The target is a cupin type-2 domain-containing protein from Bacillales.

Target sequence: MEIKQREKQTDVVQAFFQHQYPNANVTVGYVTIPAGERLPKEGTTAHHEQEYSYVLKGSLKGESGKEPYEINAGEFSYIPAGEPHWCVNEGQEAVELVYAMVETK

Starting nanobody, numbered sequentially along the chain: ELQLVESGGGLVQAGGSLTVSCAASGDISTIEAMGWSRQAPGKERELVAEIIVFGGTNYADTVKGRFTISRDNAKNTLYLQMNSLKPEDTAMYYCAAKDSILSRKYDHWGQGTQVTVSG

Predicted structure:
């Protein structure tokens, strides 16, 4: 069993586990999105990993697959691989979430 | 498609300075992370610097305090300022971009620019 502790806010993204399996790569980590920030800065992004998240603090608004959404603290999200998406933290506090990125082979 | 083209490599004396540049075919303000990796002959590719959309930066320990990554969104250009160069810094330097700051791997790569440090 491996236990890792989040470092105080030295990075926006902290990957704690990066595991390679015969048919998958899995990254599990923590992300902090400052107040007023948008990911990406303009337009949308998409990636080959399946994206799973749980929001610890704050709320994000955005679009995924051209559908508007809002996700709040205590909620889980799943973004399918290849789905175009963006989010913004319109609040006054940083958003904190745990994520898992799963690349299947 | 995002295309990345490096330039500014060359021969430099140990202790000297060099800036390498990476021109992007698209607007880099939509890219969540960009970075520089290097590969010396017979060695694995090493990420030496990265910059994210919020301006955060990370450096490999071997280059901390000597290298500075920056980007100019108006020019669609990523830079690596390399100071106090050592022969060990000799490598092919590659520009790279990530579609997501959460991704493990860089998805887009340039062809590289050679930096050779003599002395």
């Amino acid at each position: 069993m491996e236990i890792k502790q989040r470092e105080k806010q030295t990075d926006v993204v902290q990957a704690f586990f990066q595991h390679q399996y015969p048919n998958a790569n899995v990254t599990v980590g923590y992300v902090t999105i400052p107040a007023g920030e948008r990911l990406p800065k303009e337009g949308t992004t998409a990636h080959h990993e399946q994206e799973y998240s749980y929001v610890l603090k704050g709320s994000l608004k955005g679009e995924s697959g051209k559908e508007p959404y809002e996700i709040n603290a205590g909620e889980f999200s799943y973004i399918p691989a290849g789905e175009p998406h963006w989010c913004v933290n319109e609040g006054q506090e940083a958003v904190e979430l745990v994520y898992a990125m799963v690349e299947t082979k | 498609e995002l295309q990345l083209v490096e330039s500014g490599g060359g021969l430099v004396q140990a202790g000297g300075s060099l800036t390498v540049s990476c021109a992007a075919s698209g607007d880099i303000s939509t890219i969540e992370a960009m970075g520089w990796s290097r590969q010396a002959p017979g060695k694995e590719r090493e990420l030496v610097a990265e910059i994210i959309v919020f301006g955060g930066t990370n450096y490999a320990d071997t280059v901390k305090g000597r290298f500075t990554i920056s980007r100019d969104n108006a020019k669609n250009t990523l830079y690596l300022q390399m100071n106090s160069l050592k022969p060990e810094d000799t490598a092919m330097y590659y520009c790279a971009a990530k579609d997501s700051i959460l991704s493990r791997k860089y998805d887009h790569w340039g062809q590289g620019t050679q930096v050779t440090v003599s002395g």

All structures and binding effects described here are computed predictions, and none has been measured.

## Variant 1: T30M+T57D+S103G

Problem: Binder T30 grazes target P40 and E42, T57 grazes target D11, and S103 hydrogen-bonds to target E49. What does T30M+T57D+S103G do?

Solution: The modelled interface deteriorates sharply, and the start remains the working design. No reliable binding pose emerges. Losing the serine hydroxyl is a plausible cause, though any of the substitutions could contribute.

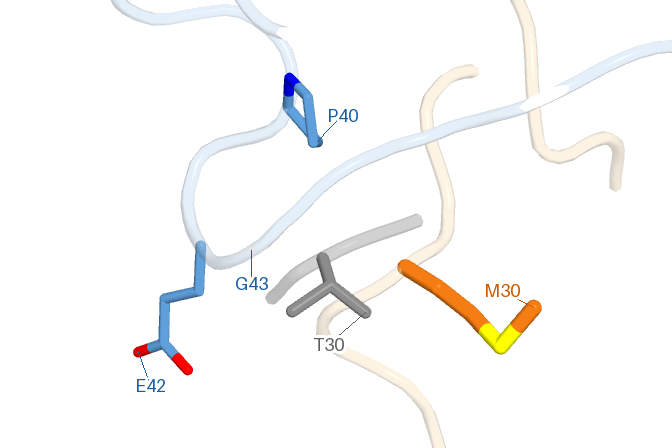
T30M near target P40, E42 and G43, with the old side chain gray, the new one orange and target residues blue. The close-ups each come from a single predicted structure, whose polar contacts are dashed; the text follows the consensus of the predictions, so the two can differ.

## Variant 2: T30W+I52R

Problem: Binder T30 lies lightly against target P40 and E42, while I52 in CDR2 rests on target V12. Is there room for T30W+I52R?

Solution: The predicted effect is negative, and the variant is dropped. Its placement is uncertain, but arginine's charge may suit a nonpolar valine poorly, or tryptophan may crowd the target loop.

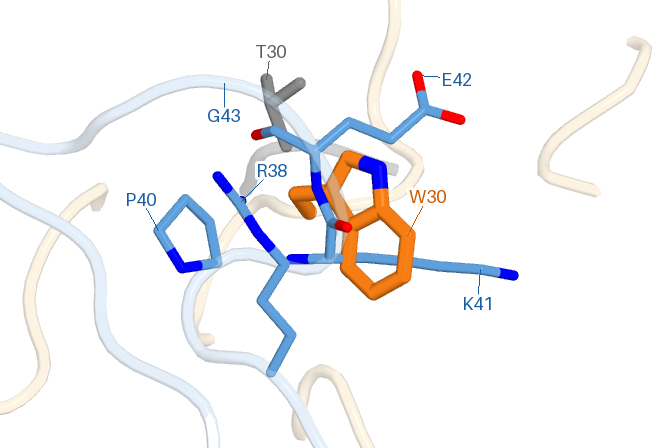
T30W, overlaid on the earlier design's pose, near target P40, K41 and E42.

## Variant 3: S29G

Problem: Binder S29 in CDR1 only brushes target loop residues K41 and E42. What happens when S29G removes its side chain?

Solution: The modelled interface improves, and S29G enters the working design. The G29 backbone now hydrogen-bonds to the backbones of target K41 and E42. Glycine's small size and flexibility probably let the loops approach more closely.

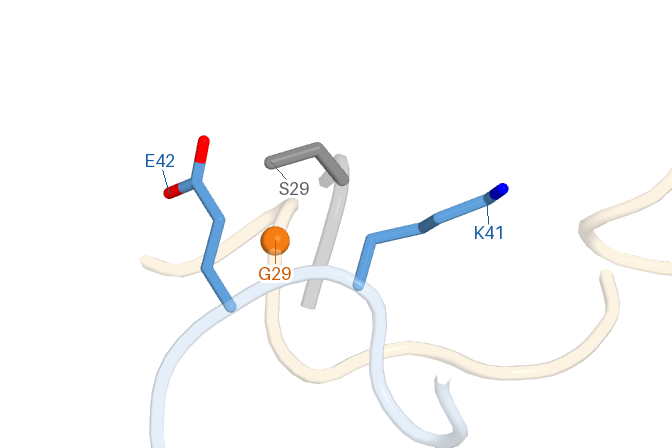
S29G beside target K41 and E42.

## Variant 4: F54K+I101L

Problem: Binder F54 lies against target V12, P34, E37 and L39, and I101 in CDR3 against target V13 and L39. How does F54K+I101L fare?

Solution: The predicted effect is strongly negative, so neither substitution is kept. The complex cannot be modelled with confidence. Lysine seems a poor replacement for a ring on this mostly nonpolar patch, although leucine's different branching may also matter.

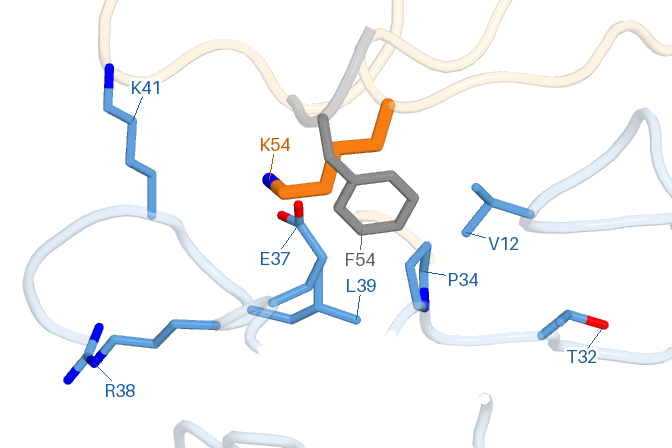
F54K among target V12, P34, E37 and L39.

## Variant 5: I52V+S100R

Problem: Binder I52 contacts target V12, and binder S100 sits against target H47. What follows when I52V+S100R shrinks one and enlarges the other?

Solution: The modelled interface deteriorates greatly, and the working design stands. With no dependable pose, the reasons are guesses: valine may not reach its partner, or arginine may be too long and charged for its site.

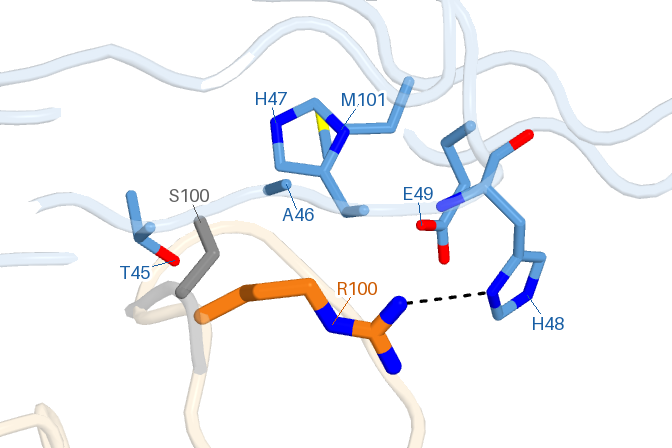
S100R near target T45, H47, E49 and M101.

## Variant 6: I52R+L102I

Problem: Binder L102 nestles among target V13, V31, E51, Y99 and M101, while I52 meets target V12. What should we expect from I52R+L102I?

Solution: A large negative effect is predicted, and the pair is discarded. As with the earlier variant containing I52R, no convincing pose appears. That casts suspicion on arginine, but isoleucine's branch near the backbone could also fit badly.

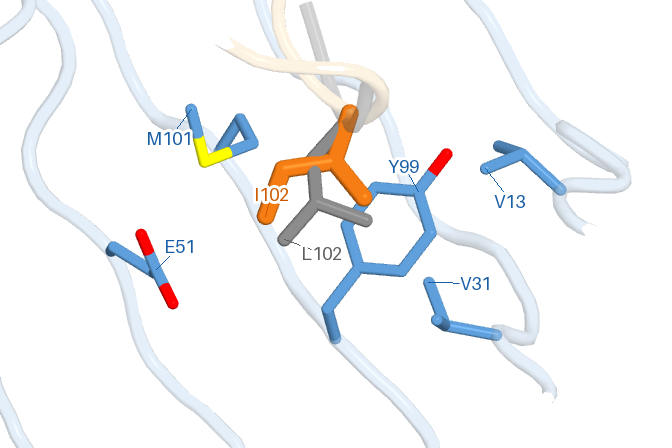
L102I among target V13, V31, E51, Y99 and M101.

## Variant 7: L102V

Problem: L102V alone shortens the binder side chain in the pocket formed by target V13, V31, E51, Y99 and M101. Does length matter here?

Solution: The modelled interface deteriorates, so leucine stays. V102 reaches only target Y99 and M101, and binder R104 loses its contacts with target Q18 and T27. Valine is still hydrophobic but apparently too short to fill the pocket.

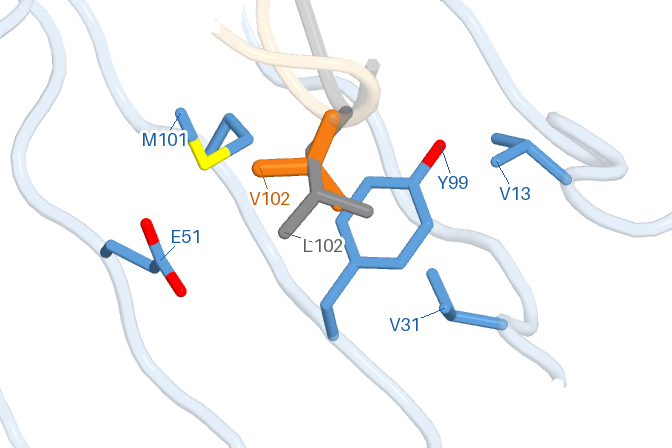
L102V with target V13, V31, E51, Y99 and M101.

## Variant 8: D99H

Problem: Binder D99 hydrogen-bonds through its backbone to target T45. What comes of trading its acid for an imidazole ring with D99H?

Solution: The predicted effect is about neutral, and the working design keeps D99. Histidine makes the same bond, although binder R104 slips away from target T27. The position is probably tolerant because its contact uses the main chain.

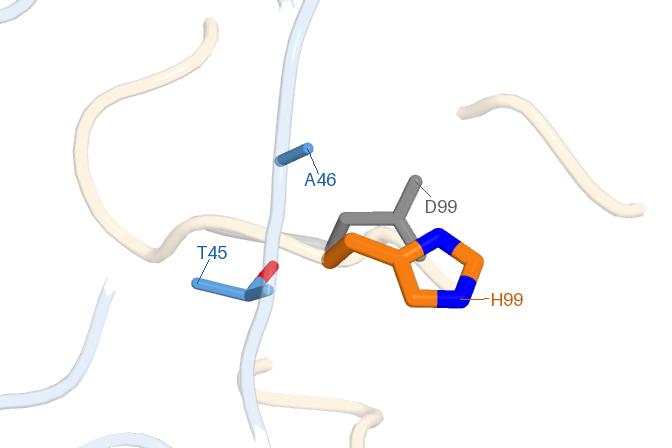
D99H beside target T45 and A46.

## Variant 9: S100Y

Problem: Binder S100 is a small residue resting on target H47. How does the interface respond to the much larger side chain of S100Y?

Solution: The modelled interface is about as good as before, and serine is retained. Y100 contacts target T45, H47, E51 and M101 and hydrogen-bonds to E51 and H85. Binder I52, F54 and N58 also gain contacts. However, binder G29 loses its backbone bonds and E32 leaves target L39, so gains and losses appear to cancel.

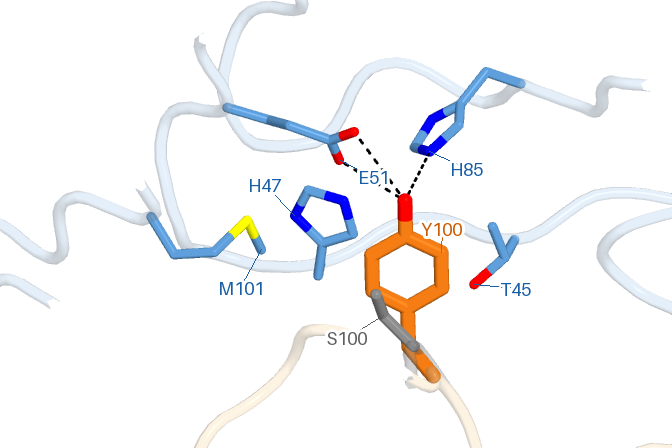
S100Y among target T45, H47, E51, H85 and M101.

## Variant 10: G29V+L102F

Problem: Binder G29 bonds to the backbones of target K41 and E42, and L102 occupies the pocket around target V31 and Y99. What if G29V+L102F enlarges both?

Solution: The predicted effect is negative, and neither is adopted. The binding geometry is unresolved. Valine may prevent the close backbone approach, and phenylalanine may be the wrong shape for the pocket.

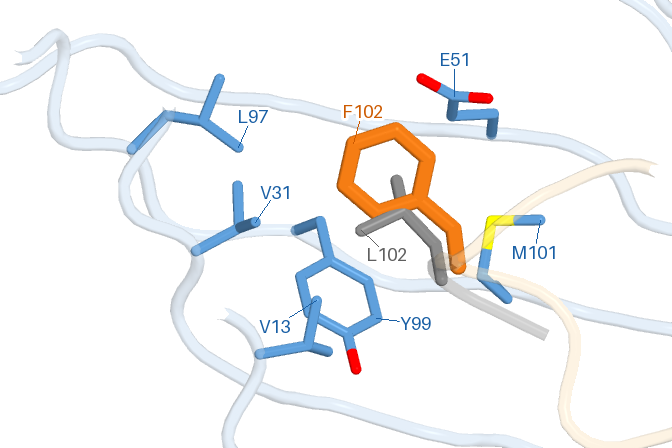
L102F near target V13, V31, L97, Y99 and M101.

## Variant 11: V53Q+S100I

Problem: Binder V53 leans on target K41, and S100 on target H47. V53Q+S100I makes the first polar and the second hydrophobic. Which way does the prediction move?

Solution: The modelled interface deteriorates markedly, leaving the working design as it is. No trustworthy pose shows why. Branched isoleucine might sit awkwardly beside target H47, but this pair cannot separate its effect from glutamine's.

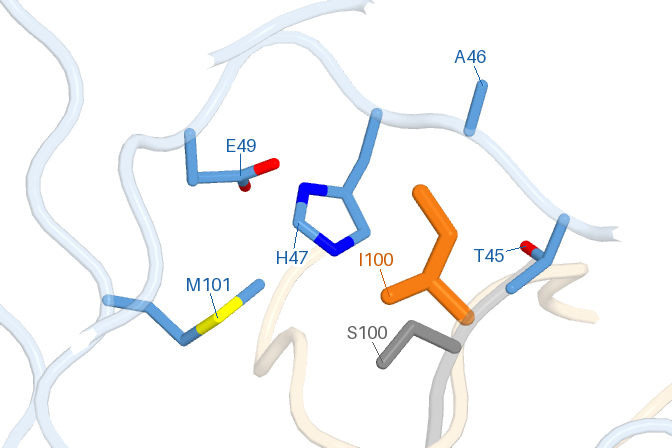
S100I near target T45, H47, E49 and M101.

## Variant 12: E32K+V53Q+L102Y

Problem: Binder E32 touches target L39 and P40, V53 touches target K41, and L102 fills the pocket beside target Y99. What results from E32K+V53Q+L102Y?

Solution: The predicted effect is heavily negative, and all are set aside. The nanobody cannot be placed reliably. Reversing a charge near target K41, or putting a large polar ring into a mostly hydrophobic pocket, could be responsible.

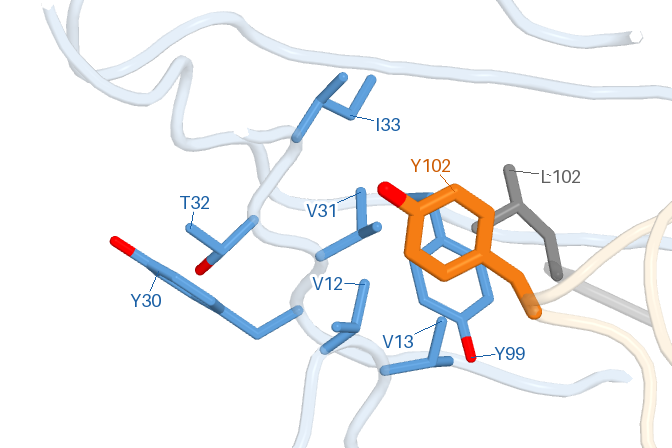
L102Y, overlaid on the earlier design's pose, near target V13, V31, I33 and Y99.

## Variant 13: I101L+L102I+S103N

Problem: In CDR3, I101 meets target V13 and L39, L102 sits in the adjoining pocket, and S103 bonds to target E49. I101L+L102I+S103N preserves each residue's chemical class. How much changes?

Solution: The modelled interface deteriorates severely, and the variant is rejected. It has no well-defined pose. This stretch seems to depend on side-chain shape as well as chemistry, though no single substitution can be blamed.

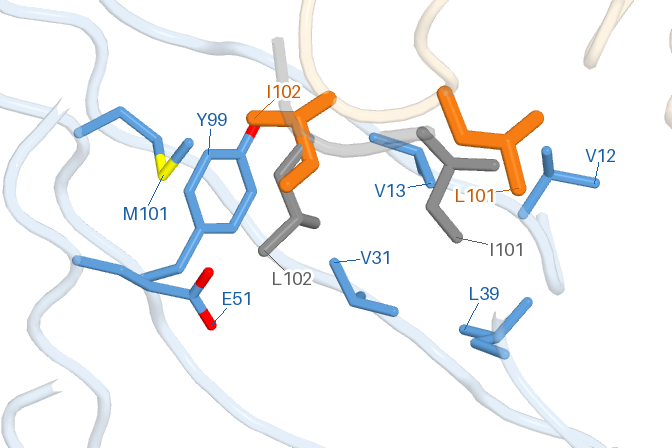
L102I and I101L among target V13, V31, L39, Y99 and M101.

## Variant 14: V53Q+R104P

Problem: Binder V53 rests on target K41, and R104 lies against target strand residues Q18 and T27. What is the effect of V53Q+R104P?

Solution: The predicted effect is positive, and both join the working design. Q53 hydrogen-bonds to the backbones of target R38 and K41 and lies along L39, P40 and K41. P104 merely skims target Q18, T27 and E49. Glutamine's amide offers a likely explanation, but proline may also help by stiffening CDR3. The earlier losses with V53Q therefore probably involve its companion substitutions.

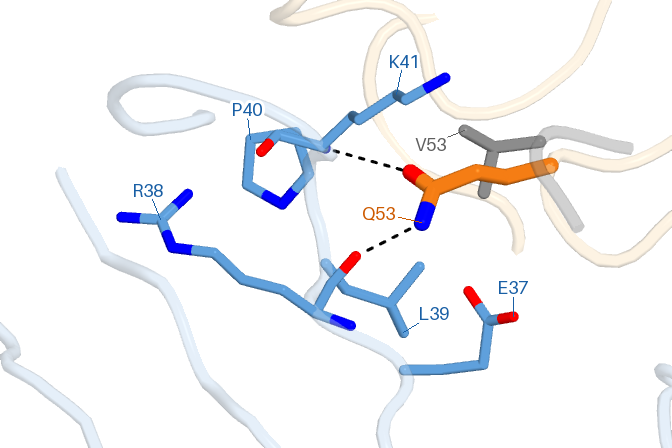
V53Q beside target E37, R38, L39, P40 and K41.

## Variant 15: F54W+D99H+K105R

Problem: Binder F54 now covers target I33, P34, E37 and L39, the D99 backbone bonds to target T45, and K105 forms a salt bridge with target E103. Where does F54W+D99H+K105R lead?

Solution: The modelled interface improves, and all three are carried forward. Those contacts persist, W54 adds a hydrogen bond to the backbone of target D11, and binder Q53 gains one to target E37. Tryptophan may help by combining an aromatic face with an NH donor, although its contribution is not isolated.

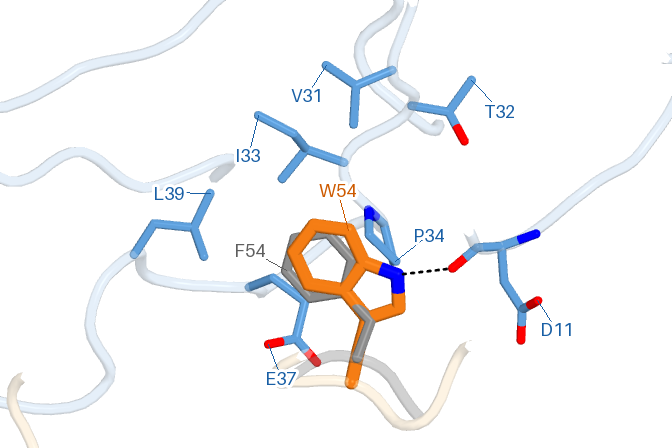
F54W among target D11, I33, P34, E37 and L39.

## Variant 16: N58M+S100F+L102F

Problem: Binder N58 hardly reaches target V12, S100 meets target H47, and L102 contacts target V13, V31, Y99 and M101. What does the added hydrophobic bulk of N58M+S100F+L102F bring?

Solution: The predicted effect is strongly negative, and the working design is unchanged. M58 settles on target V12, F100 adds target E51 and M101, and F102 trades target V13 for E51 and L97. Binder T30 and W54 gain contacts too, but Q53 leaves target L39 and S103 loses its bond to target E49. The rings may crowd each other and distort CDR3, though the contacts alone do not explain so large a loss.

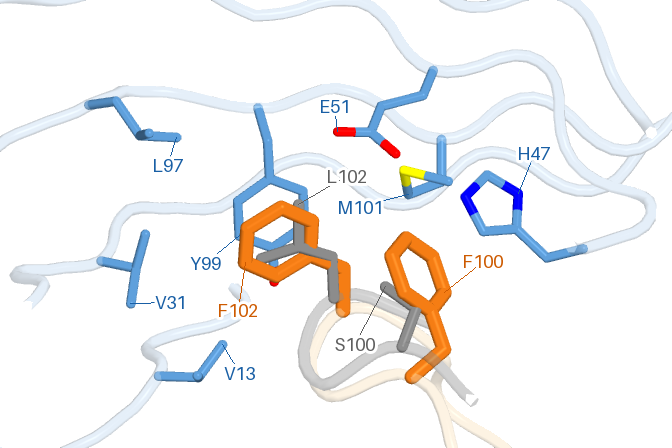
L102F and S100F among target V31, H47, E51, L97, Y99 and M101.

## Variant 17: T30V+S100I

Problem: Binder T30 skims target P40, E42, T44 and T45, while S100 rests on target H47. What happens when T30V+S100I removes both hydroxyls?

Solution: The modelled interface deteriorates steeply, and neither substitution is kept. V30 has no stable target contact, and I100 still touches only target H47. Binder E32 exchanges its contact with target L39 for a bond to the K41 backbone, and binder K64 gains a salt bridge to target E7. Binder G29 loses its backbone bonds, as it does with S100Y, perhaps here without enough compensation.

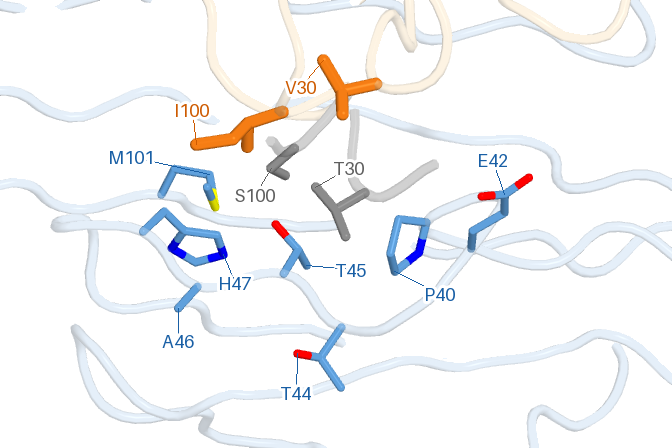
S100I and T30V near target P40, E42, T44, T45 and H47.

## The final design

The best design is variant 15, which carries S29G+V53Q+F54W+D99H+R104P+K105R. Its modelled interface improves greatly over the start and is predicted with moderate confidence.

Final sequence: ELQLVESGGGLVQAGGSLTVSCAASGDIGTIEAMGWSRQAPGKERELVAEIIQWGGTNYADTVKGRFTISRDNAKNTLYLQMNSLKPEDTAMYYCAAKHSILSPRYDHWGQGTQVTVSG

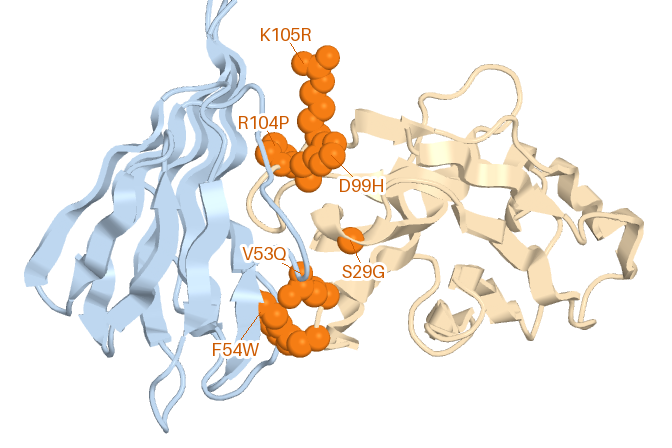
The final complex, with the target pale blue, the binder pale orange and side chains that differ from the start as orange spheres.

## What this target wants

Along the target stretch from E37 to E42, the predictions favor hydrogen bonds to the backbone. Glycine at binder position 29 allows them, glutamine at 53 adds more, and E32 lies alongside. At binder position 54 they favor an aromatic ring over target I33, P34 and L39, with tryptophan also bonding to D11.

Binder I52, I101 and L102 supply aliphatic packing, and leucine is preferred to the shorter valine at 102. Small polar serines suit binder positions 100 and 103, and a positive side chain at 105 pairs with target E103. Binder position 99 accepts aspartate or histidine, and 104 accommodates proline.

The predictions argue against positive charge at binder positions 32, 52 and 54, aromatic or beta-branched residues at 102, and isoleucine or arginine at 100, although most of that evidence comes from combined substitutions. They also discourage adding bulk at the expense of existing hydrogen bonds.